# Side-chain replacements in a minibinder against a PaaI family thioesterase

The target is a PaaI family thioesterase from Robiginitomaculaceae.

Target sequence: MPITPSKISADDMNAFFLTAFEGGDKTMLPAITHASEGRVIMELAITKAMLRPGGTVSGPTQMAVADHAAYATIFTHHGVTAMALTTNLNIDFLRAPKADSGKENIMVVDAKTIKMGRTLAVISVEMTMKGNPKLASRATVTYAMPKS

Starting binder sequence: GFTAEDYAVAAEFERELQRQLGDEGTVTVELAPDEDDPDRVRLTVTIVVYPGVDLPIAFTAAAAFVFNRLRELERDYAPTFNVRRRRDDDDDDD

Backbone model:
């Protein structure tokens, strides 16, 4: 199956989000490692601030990166848009994503378009710790798209 | 089957999350069996927010309560969160 190119490259999205995140903590900004139409893969380097007591990546961190990846996936269809409104956030926390002090801890965030319609977009996001094939969490993010 | 304690936890979470949300929306907490482990219980937290409420903020506040409280209880529930905006037709169900 041929891969349809994204309307905006991963590099351009990374540059855009770096600018849009000006004044924020840049360590919270995941890096986009793949972009094609309807798919974005991001990597988030896990910091101590992202951990709960006991060393697991917090739920809010997981949702924030899922929302970020889902929004970026809309850009792969249309280029940069500021007008999508999140109308539903669903997240299943399936397995505790433990950080291992003996190695690099990266959360891999894989977002895929389920539906890209004129008024409705639905994006599925899967999150794993790099090197662990079992899902930590899975999210579905739904957007109201602006009417033309 | 769910135990009396499971229902008490769900009721506590629904009450406290509804209090936290106030008049900005509604909270329901439901029990479901976990797909992978029949002895594990899934807590499904549904939050329907009224216009003007920020969904990520509502989620974050709810998640903070749920995860902190589950640690205090030392209970191995699996949380699911569903946060959505109220739609006009949500009020018409009987």
């Amino acid at each position: 199956m041929p891969i349809t190119p994204s309307k905006i490259s991963a590099d351009d999205m990374n540059a855009f989000f770096l600018t849009a995140f000006e004044g924020g903590d840049k360590t919270m900004l995941p890096a986009i490692t793949h972009a094609s139409e309807g798919r974005v893969i991001m990597e988030l380097a896990i910091t101590k601030a992202m951990l709960r007591p006991g060393g697991t990546v917090s739920g809010p961190t997981q949702m924030a990166v899922a929302d970020h990846a889902a929004y970026a996936t809309i850009f792969t269809h249309h280029g940069v848009t500021a007008m999508a409104l999140t109308t539903n956030l669903n997240i299943d926390f399936l397995r505790a994503p433990k950080a291992d002090s003996g190695k690099e801890n990266i959360m891999v965030v894989d977002a895929k378009t389920i539906k890209m319609g004129r008024t409705l977009a639905v994006i599925s996001v899967e999150m794993t710790m790099k090197g662990n094939p079992k899902l930590a969490s899975r999210a579905t993010v739904t957007y109201a798209m602006p009417k033309s | 089957g769910f135990t009396a304690e499971d229902y008490a936890v769900a009721a506590e979470f629904e009450r406290e999350l509804q209090r936290q949300l106030g008049d900005e929306g509604t909270v329901t907490v439901e029990l479901a069996p976990d797909e992978d482990d029949p002895d594990r219980v899934r807590l499904t937290v549904t939050i329907v927010v009224y216009p003007g409420v920020d969904l990520p903020i509502a989620f974050t506040a709810a998640a903070a309560f749920v995860f902190n409280r589950l640690r205090e209880l030392e209970r191995d529930y699996a949380p699911t969160f569903n946060v959505r905006r109220r739609r006009d037709d949500d009020d018409d169900d009987d």

All structures and binding outcomes here are computational estimates, and none has been measured.

## p.Asp36Glu and p.Thr60Asn

The replacement set p.Asp36Glu and p.Thr60Asn is predicted to outperform the starting design and becomes the running best. In a binder loop, Asp36 only grazes target Arg95, whereas the longer glutamate forms a salt bridge with it. Position 60, in the binder's second helix, rests against target Pro60 either way. The salt bridge is the likelier cause, although neither replacement is tested alone.

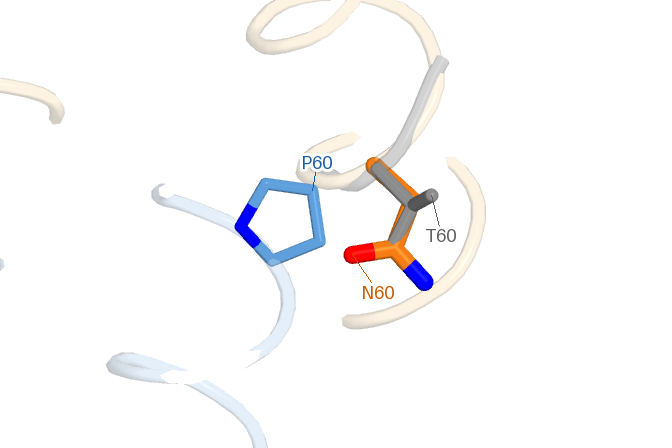
The p.Thr60Asn site, with the old side chain gray, the new one orange and target Pro60 blue. Here and below, any dashes link polar atoms that lie close in one sampled model; the discussion ignores those that don't recur across predictions.

## p.Arg71Tyr and p.Phe81Trp

Per the model, binding after p.Arg71Tyr and p.Phe81Trp moves sharply downward from the running best. Beforehand, binder Arg71 in the second helix meets target Pro53, while Phe81 in the binder's third strand lies against target Ile91 and Phe93. The mutant cannot be placed reliably on the target, so no new contacts are available to explain the drop.

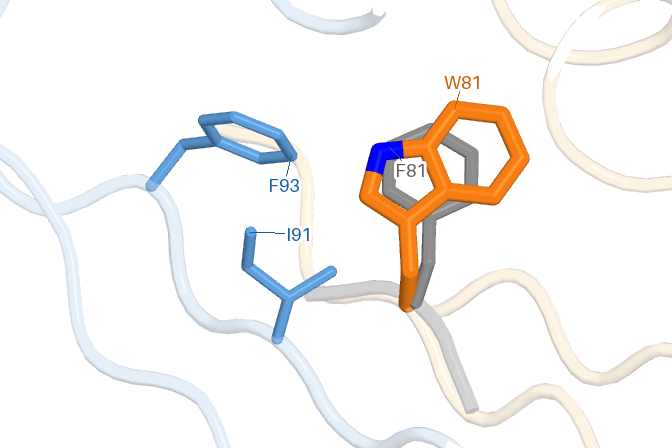
The p.Phe81Trp site with target Ile91 and Phe93.

## p.Asn82Asp and p.Val83Tyr

The prediction flags p.Asn82Asp with p.Val83Tyr as probably far looser than the running best. These strand positions keep their hydrogen bonds to target Asn88 and Leu89 and even add contacts. In the helix, however, binder Leu55 loses target Leu89, and binder Phe59 loses target Gly59 and Phe93. The bulky tyrosine may displace the helix.

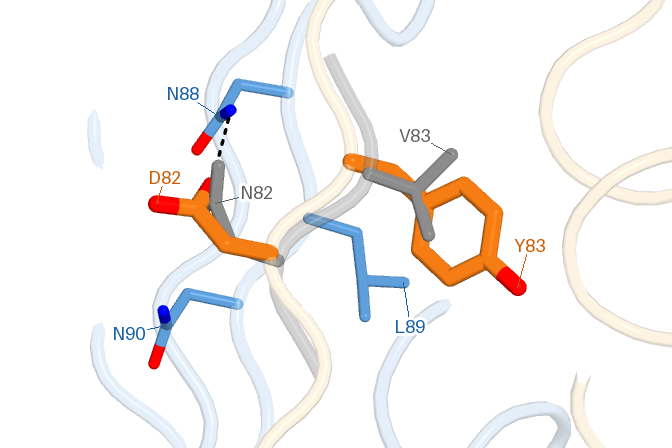
The p.Asn82Asp and p.Val83Tyr sites with target Asn88, Leu89 and Asn90.

## p.Pro79Val and p.Arg84Lys

The pair p.Pro79Val and p.Arg84Lys is predicted to underperform the running best. Valine preserves the backbone hydrogen bond to target Phe93 but lacks proline's packing against it. Further along the binder strand, lysine only brushes target Thr87 and Asn88, where arginine lies against Asn88. Packing thus seems to matter in addition to backbone pairing.

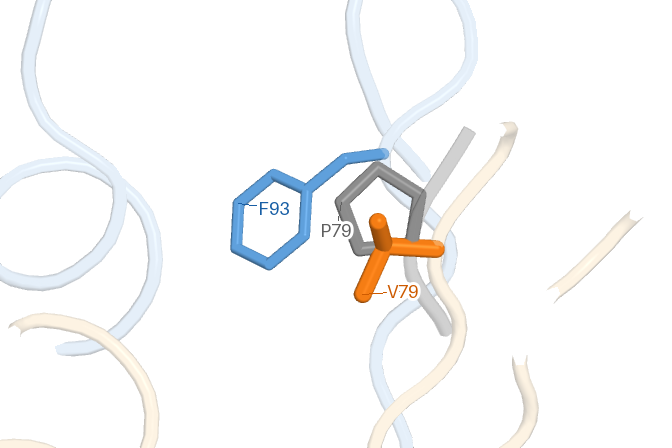
The p.Pro79Val site with target Phe93.

## p.Asn82Phe and p.Arg85Lys

Modelled binding after p.Asn82Phe and p.Arg85Lys falls far below the running best. Phenylalanine touches target Asn90, but its ring cannot supply asparagine's hydrogen bond to target Asn88. Lysine stays paired with the backbone of target Thr87 while losing arginine's bond to the backbone of target Thr86. Losing both polar links plausibly loosens the strand.

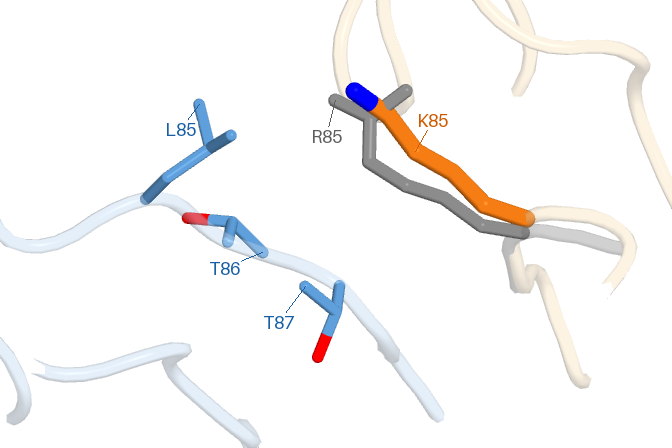
The p.Arg85Lys site with target Leu85, Thr86 and Thr87.

## p.Glu36Gln and p.Asn68Gln

The mutant carrying p.Glu36Gln and p.Asn68Gln is expected to bind more loosely than the running best. Neutral glutamine reduces the loop's salt bridge with target Arg95 to a hydrogen bond. In the binder helix, Asn68 bonds to target Arg52, but the longer Gln68 finds no stable partner. New contacts elsewhere apparently fail to compensate.

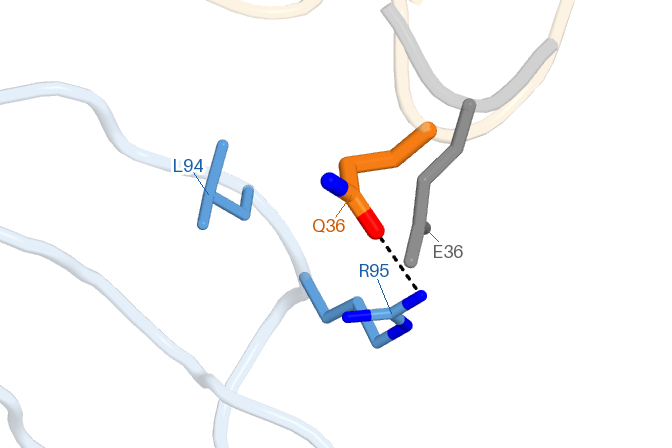
The p.Glu36Gln site with target Leu94 and Arg95.

## p.Arg42Gly and p.Val83Leu

Together, p.Arg42Gly and p.Val83Leu are computed to underperform the running best. Glycine removes the second strand's faint contact with target Asp92, Phe93 and Leu94, and may make that strand more flexible. Leucine adds packing against target Leu89, but neighbouring binder Asn82 loses its hydrogen bond to target Asn88.

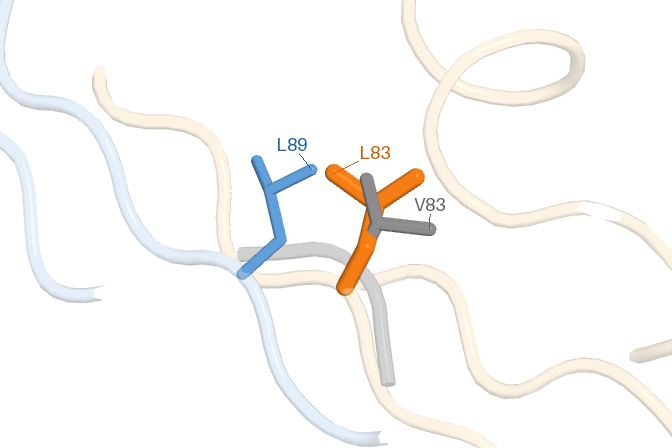
The p.Val83Leu site with target Leu89.

## p.Thr80Ser and p.Arg84Ser

Per the model, binding moves upward after p.Thr80Ser and p.Arg84Ser, and both join the running best. Binder Ser80 keeps the hydrogen bond and packing with target Asp92, and binder Ser84 still meets target Asn88. Binder Val83 gains a backbone hydrogen bond to that asparagine, although binder Arg85 loses packing against target Thr87. Smaller side chains may let the paired strands settle more comfortably.

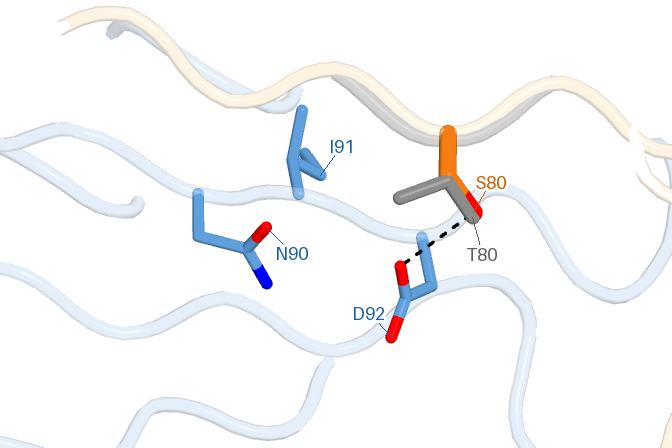
The p.Thr80Ser site with target Asn90, Ile91 and Asp92.

## p.Pro56Met and p.Arg71Tyr

The prediction marks p.Pro56Met with p.Arg71Tyr as probably tighter than the running best, and both are carried forward. In the binder helix, Pro56 reaches only target Leu89, while the long, flexible methionine also reaches target Met63 and Asp67. Tyrosine meets target Pro53 as arginine does, so the wider packing at 56 is the likelier contributor. Tolerance of tyrosine here also points toward p.Phe81Trp as the problem in their earlier pairing.

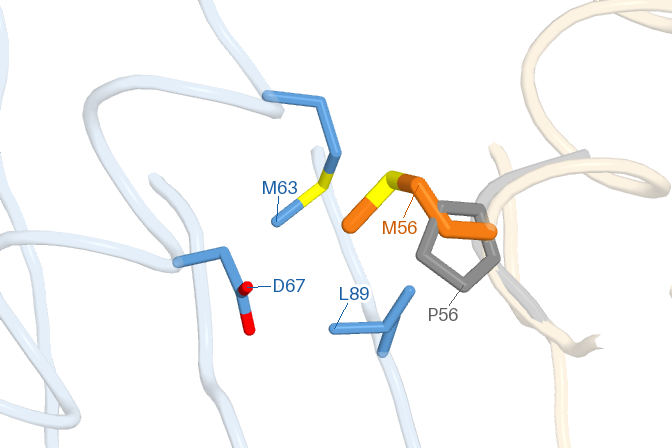
The p.Pro56Met site with target Met63, Asp67 and Leu89.

## p.Ala64Thr and p.Phe81Trp

The set p.Ala64Thr and p.Phe81Trp is predicted to underperform the running best by a wide margin. In the helix, threonine adds only a glancing contact with target Pro60. Tryptophan still covers target Ile91 and Phe93 but loses the backbone hydrogen bond to target Asn90, and binder Asn82 switches from target Asn88 to Asn90. The larger ring may distort the strand's fit.

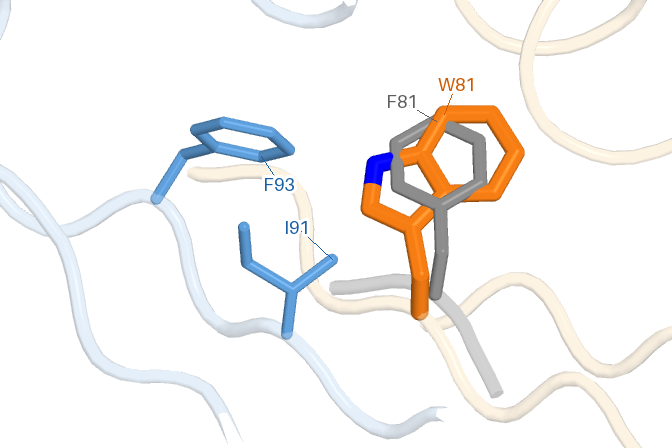
The p.Phe81Trp site beside target Ile91 and Phe93.

## p.Pro79Lys and p.Phe81Tyr

Computed binding after p.Pro79Lys and p.Phe81Tyr moves downward from the running best. Tyrosine retains phenylalanine's contacts, but lysine, like valine before it, gives up proline's packing against target Phe93. Binder Phe67 also leaves that ring, and binder Arg40 loses its bond to the backbone of target Leu94. Despite some gains nearby, poorer enclosure of target Phe93 is a plausible cause.

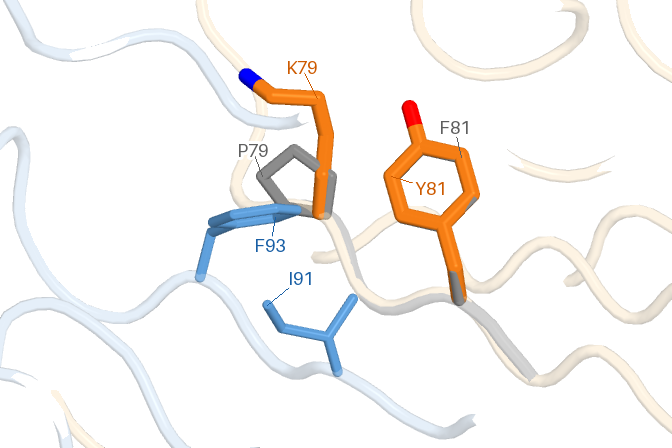
The p.Pro79Lys and p.Phe81Tyr sites with target Ile91 and Phe93.

## p.Leu55Phe and p.Phe67Lys

The model flags p.Leu55Phe with p.Phe67Lys as probably much looser than the running best. Binder position 55 trades target Leu89 for Thr86. Binder Lys67 loses target Phe93 and the backbone bond to target Arg52, while placing a like charge beside that arginine. Binder Met56 and Ala63 also shed contacts, suggesting that the whole helix sits less well.

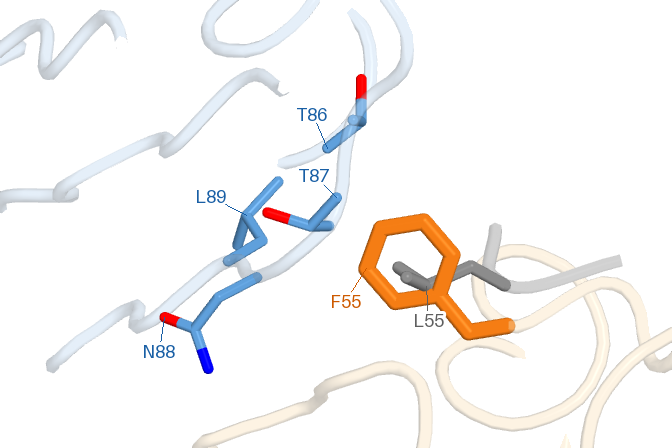
The p.Leu55Phe site with target Thr86, Thr87, Asn88 and Leu89.

## p.Phe59Glu and p.Phe67Arg

The combination of p.Phe59Glu and p.Phe67Arg is predicted to trail far behind the running best. Binder Phe59 normally covers target Gly59, Met63, Ile91 and Phe93, sharing the last with binder Phe67. No dependable bound arrangement emerges for the mutant, presumably because burying charged groups on this nonpolar patch is costly.

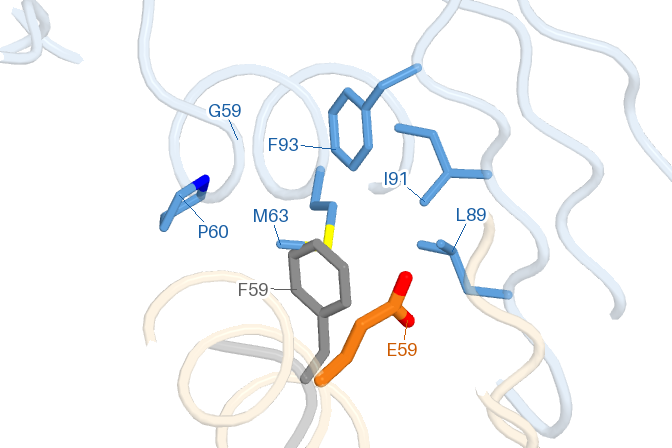
The p.Phe59Glu site with target Gly59, Pro60, Met63, Leu89, Ile91 and Phe93.

## p.Phe59Thr and p.Asn68Trp

Per the model, binding after p.Phe59Thr and p.Asn68Trp declines relative to the running best. Of phenylalanine's partners, the small threonine keeps only target Met63, which gains contact with binder Ala63 and Phe81 but loses binder Met56. Tryptophan, like glutamine at binder position 68, forfeits the hydrogen bond to target Arg52. Either loss could contribute.

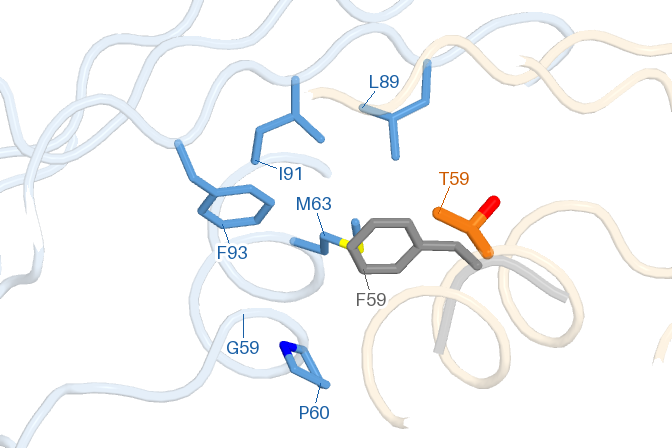
The p.Phe59Thr site with target Gly59, Pro60, Met63, Leu89, Ile91 and Phe93.

## p.Leu55Val and p.Phe59His

With p.Leu55Val and p.Phe59His, predicted binding is far looser than in the running best. The shorter valine meets target Thr86 and Thr87 but no longer Asn88 or Leu89. The more polar histidine touches target Met63 and Leu89 while leaving Gly59, Ile91 and Phe93. Weakening both hydrophobic anchors of the helix together probably explains the large drop.

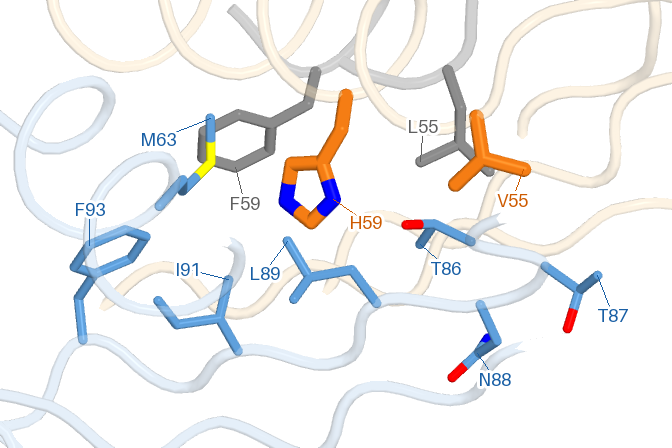
The p.Leu55Val and p.Phe59His sites with target Met63, Thr86 to Leu89, Ile91 and Phe93.

## p.Glu36Tyr and p.Phe59Thr

The set p.Glu36Tyr and p.Phe59Thr is predicted to match the running best and is not adopted. Tyrosine exchanges the salt bridge with target Arg95 for packing against target Leu94. Threonine again keeps only target Met63, with binder Ala63 and Phe81 closing in. These new contacts may offset the losses, and the result suggests that p.Asn68Trp contributes to the earlier decline with p.Phe59Thr.

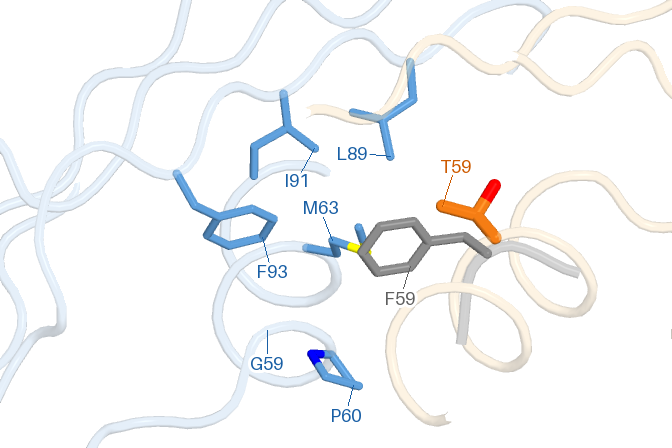
The p.Phe59Thr site beside target Gly59, Pro60, Met63, Leu89, Ile91 and Phe93.

## p.Arg40Tyr and p.Ser80Gln

Modelled binding after p.Arg40Tyr and p.Ser80Gln moves below the running best. Glutamine preserves serine's hydrogen bond and packing with target Asp92. In the binder loop, Arg40 bonds to the backbone of target Leu94, whereas tyrosine makes no lasting contact. That loss is the visible explanation, although glutamine's size may also matter.

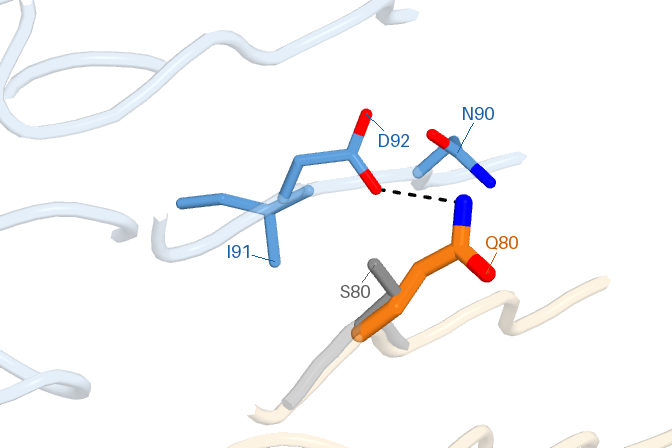
The p.Ser80Gln site with target Asn90, Ile91 and Asp92.

## p.Arg42Lys and p.Tyr71Val

The prediction flags p.Arg42Lys with p.Tyr71Val as probably indistinguishable from the running best, which stays unchanged. Lysine, like arginine, only skims the target near Asp92. Valine gives up tyrosine's packing against target Pro53 and merely brushes target Arg52, suggesting that both binder positions are peripheral.

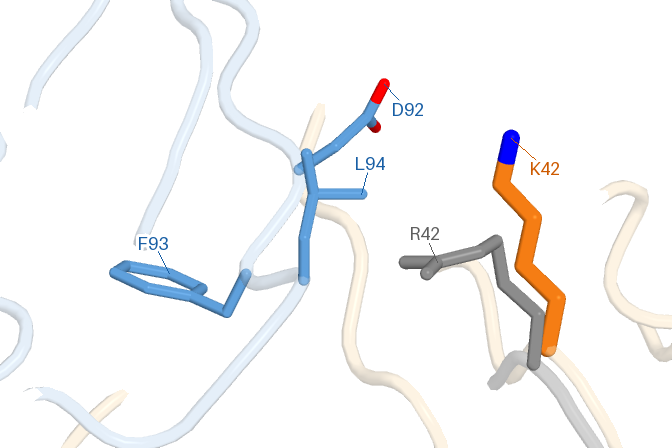
The p.Arg42Lys site with target Asp92, Phe93 and Leu94.

## The resulting design and what the predictions favor

The overall best design carries p.Asp36Glu, p.Pro56Met, p.Thr60Asn, p.Arg71Tyr, p.Thr80Ser and p.Arg84Ser. It is predicted to bind far better than the start, with a confidently modelled interface.

Final binder sequence: GFTAEDYAVAAEFERELQRQLGDEGTVTVELAPDEEDPDRVRLTVTIVVYPGVDLMIAFNAAAAFVFNRLYELERDYAPSFNVSRRRDDDDDDD

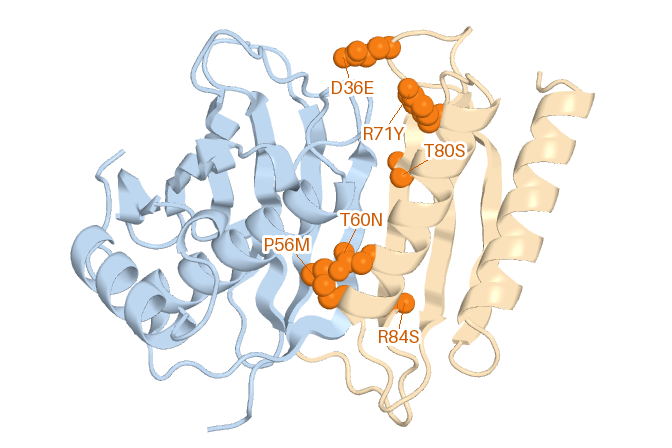
The final complex, with the target pale blue, the binder pale orange and side chains that differ from the start as orange spheres.

The predictions favor a binder strand, positions 79 to 85, whose backbone pairs with target Thr87 to Phe93. It does best with proline at 79 and phenylalanine at 81 against target Phe93, small serines at 80 and 84, and a compact valine at 83. Binder Asn82 and Arg85 supply hydrogen bonds to target Asn88 and Thr86.

In the binder helix, they favor hydrophobic Leu55, Met56, Phe59 and Phe67 across target Met63, Leu89, Ile91 and Phe93, although threonine at 59 is tolerated alongside binder Tyr36. Around this core, binder Glu36 pairs with target Arg95, binder Arg40 bonds to the backbone of target Leu94, and binder Asn68 bonds to target Arg52.

The predictions disfavor charges at binder positions 59 and 67, larger aromatic side chains at 55, 81 and 83, and removal of the hydrogen bonds from 40, 68, 82 and 85. Because every mutant combines two replacements, these preferences for individual positions remain inferences.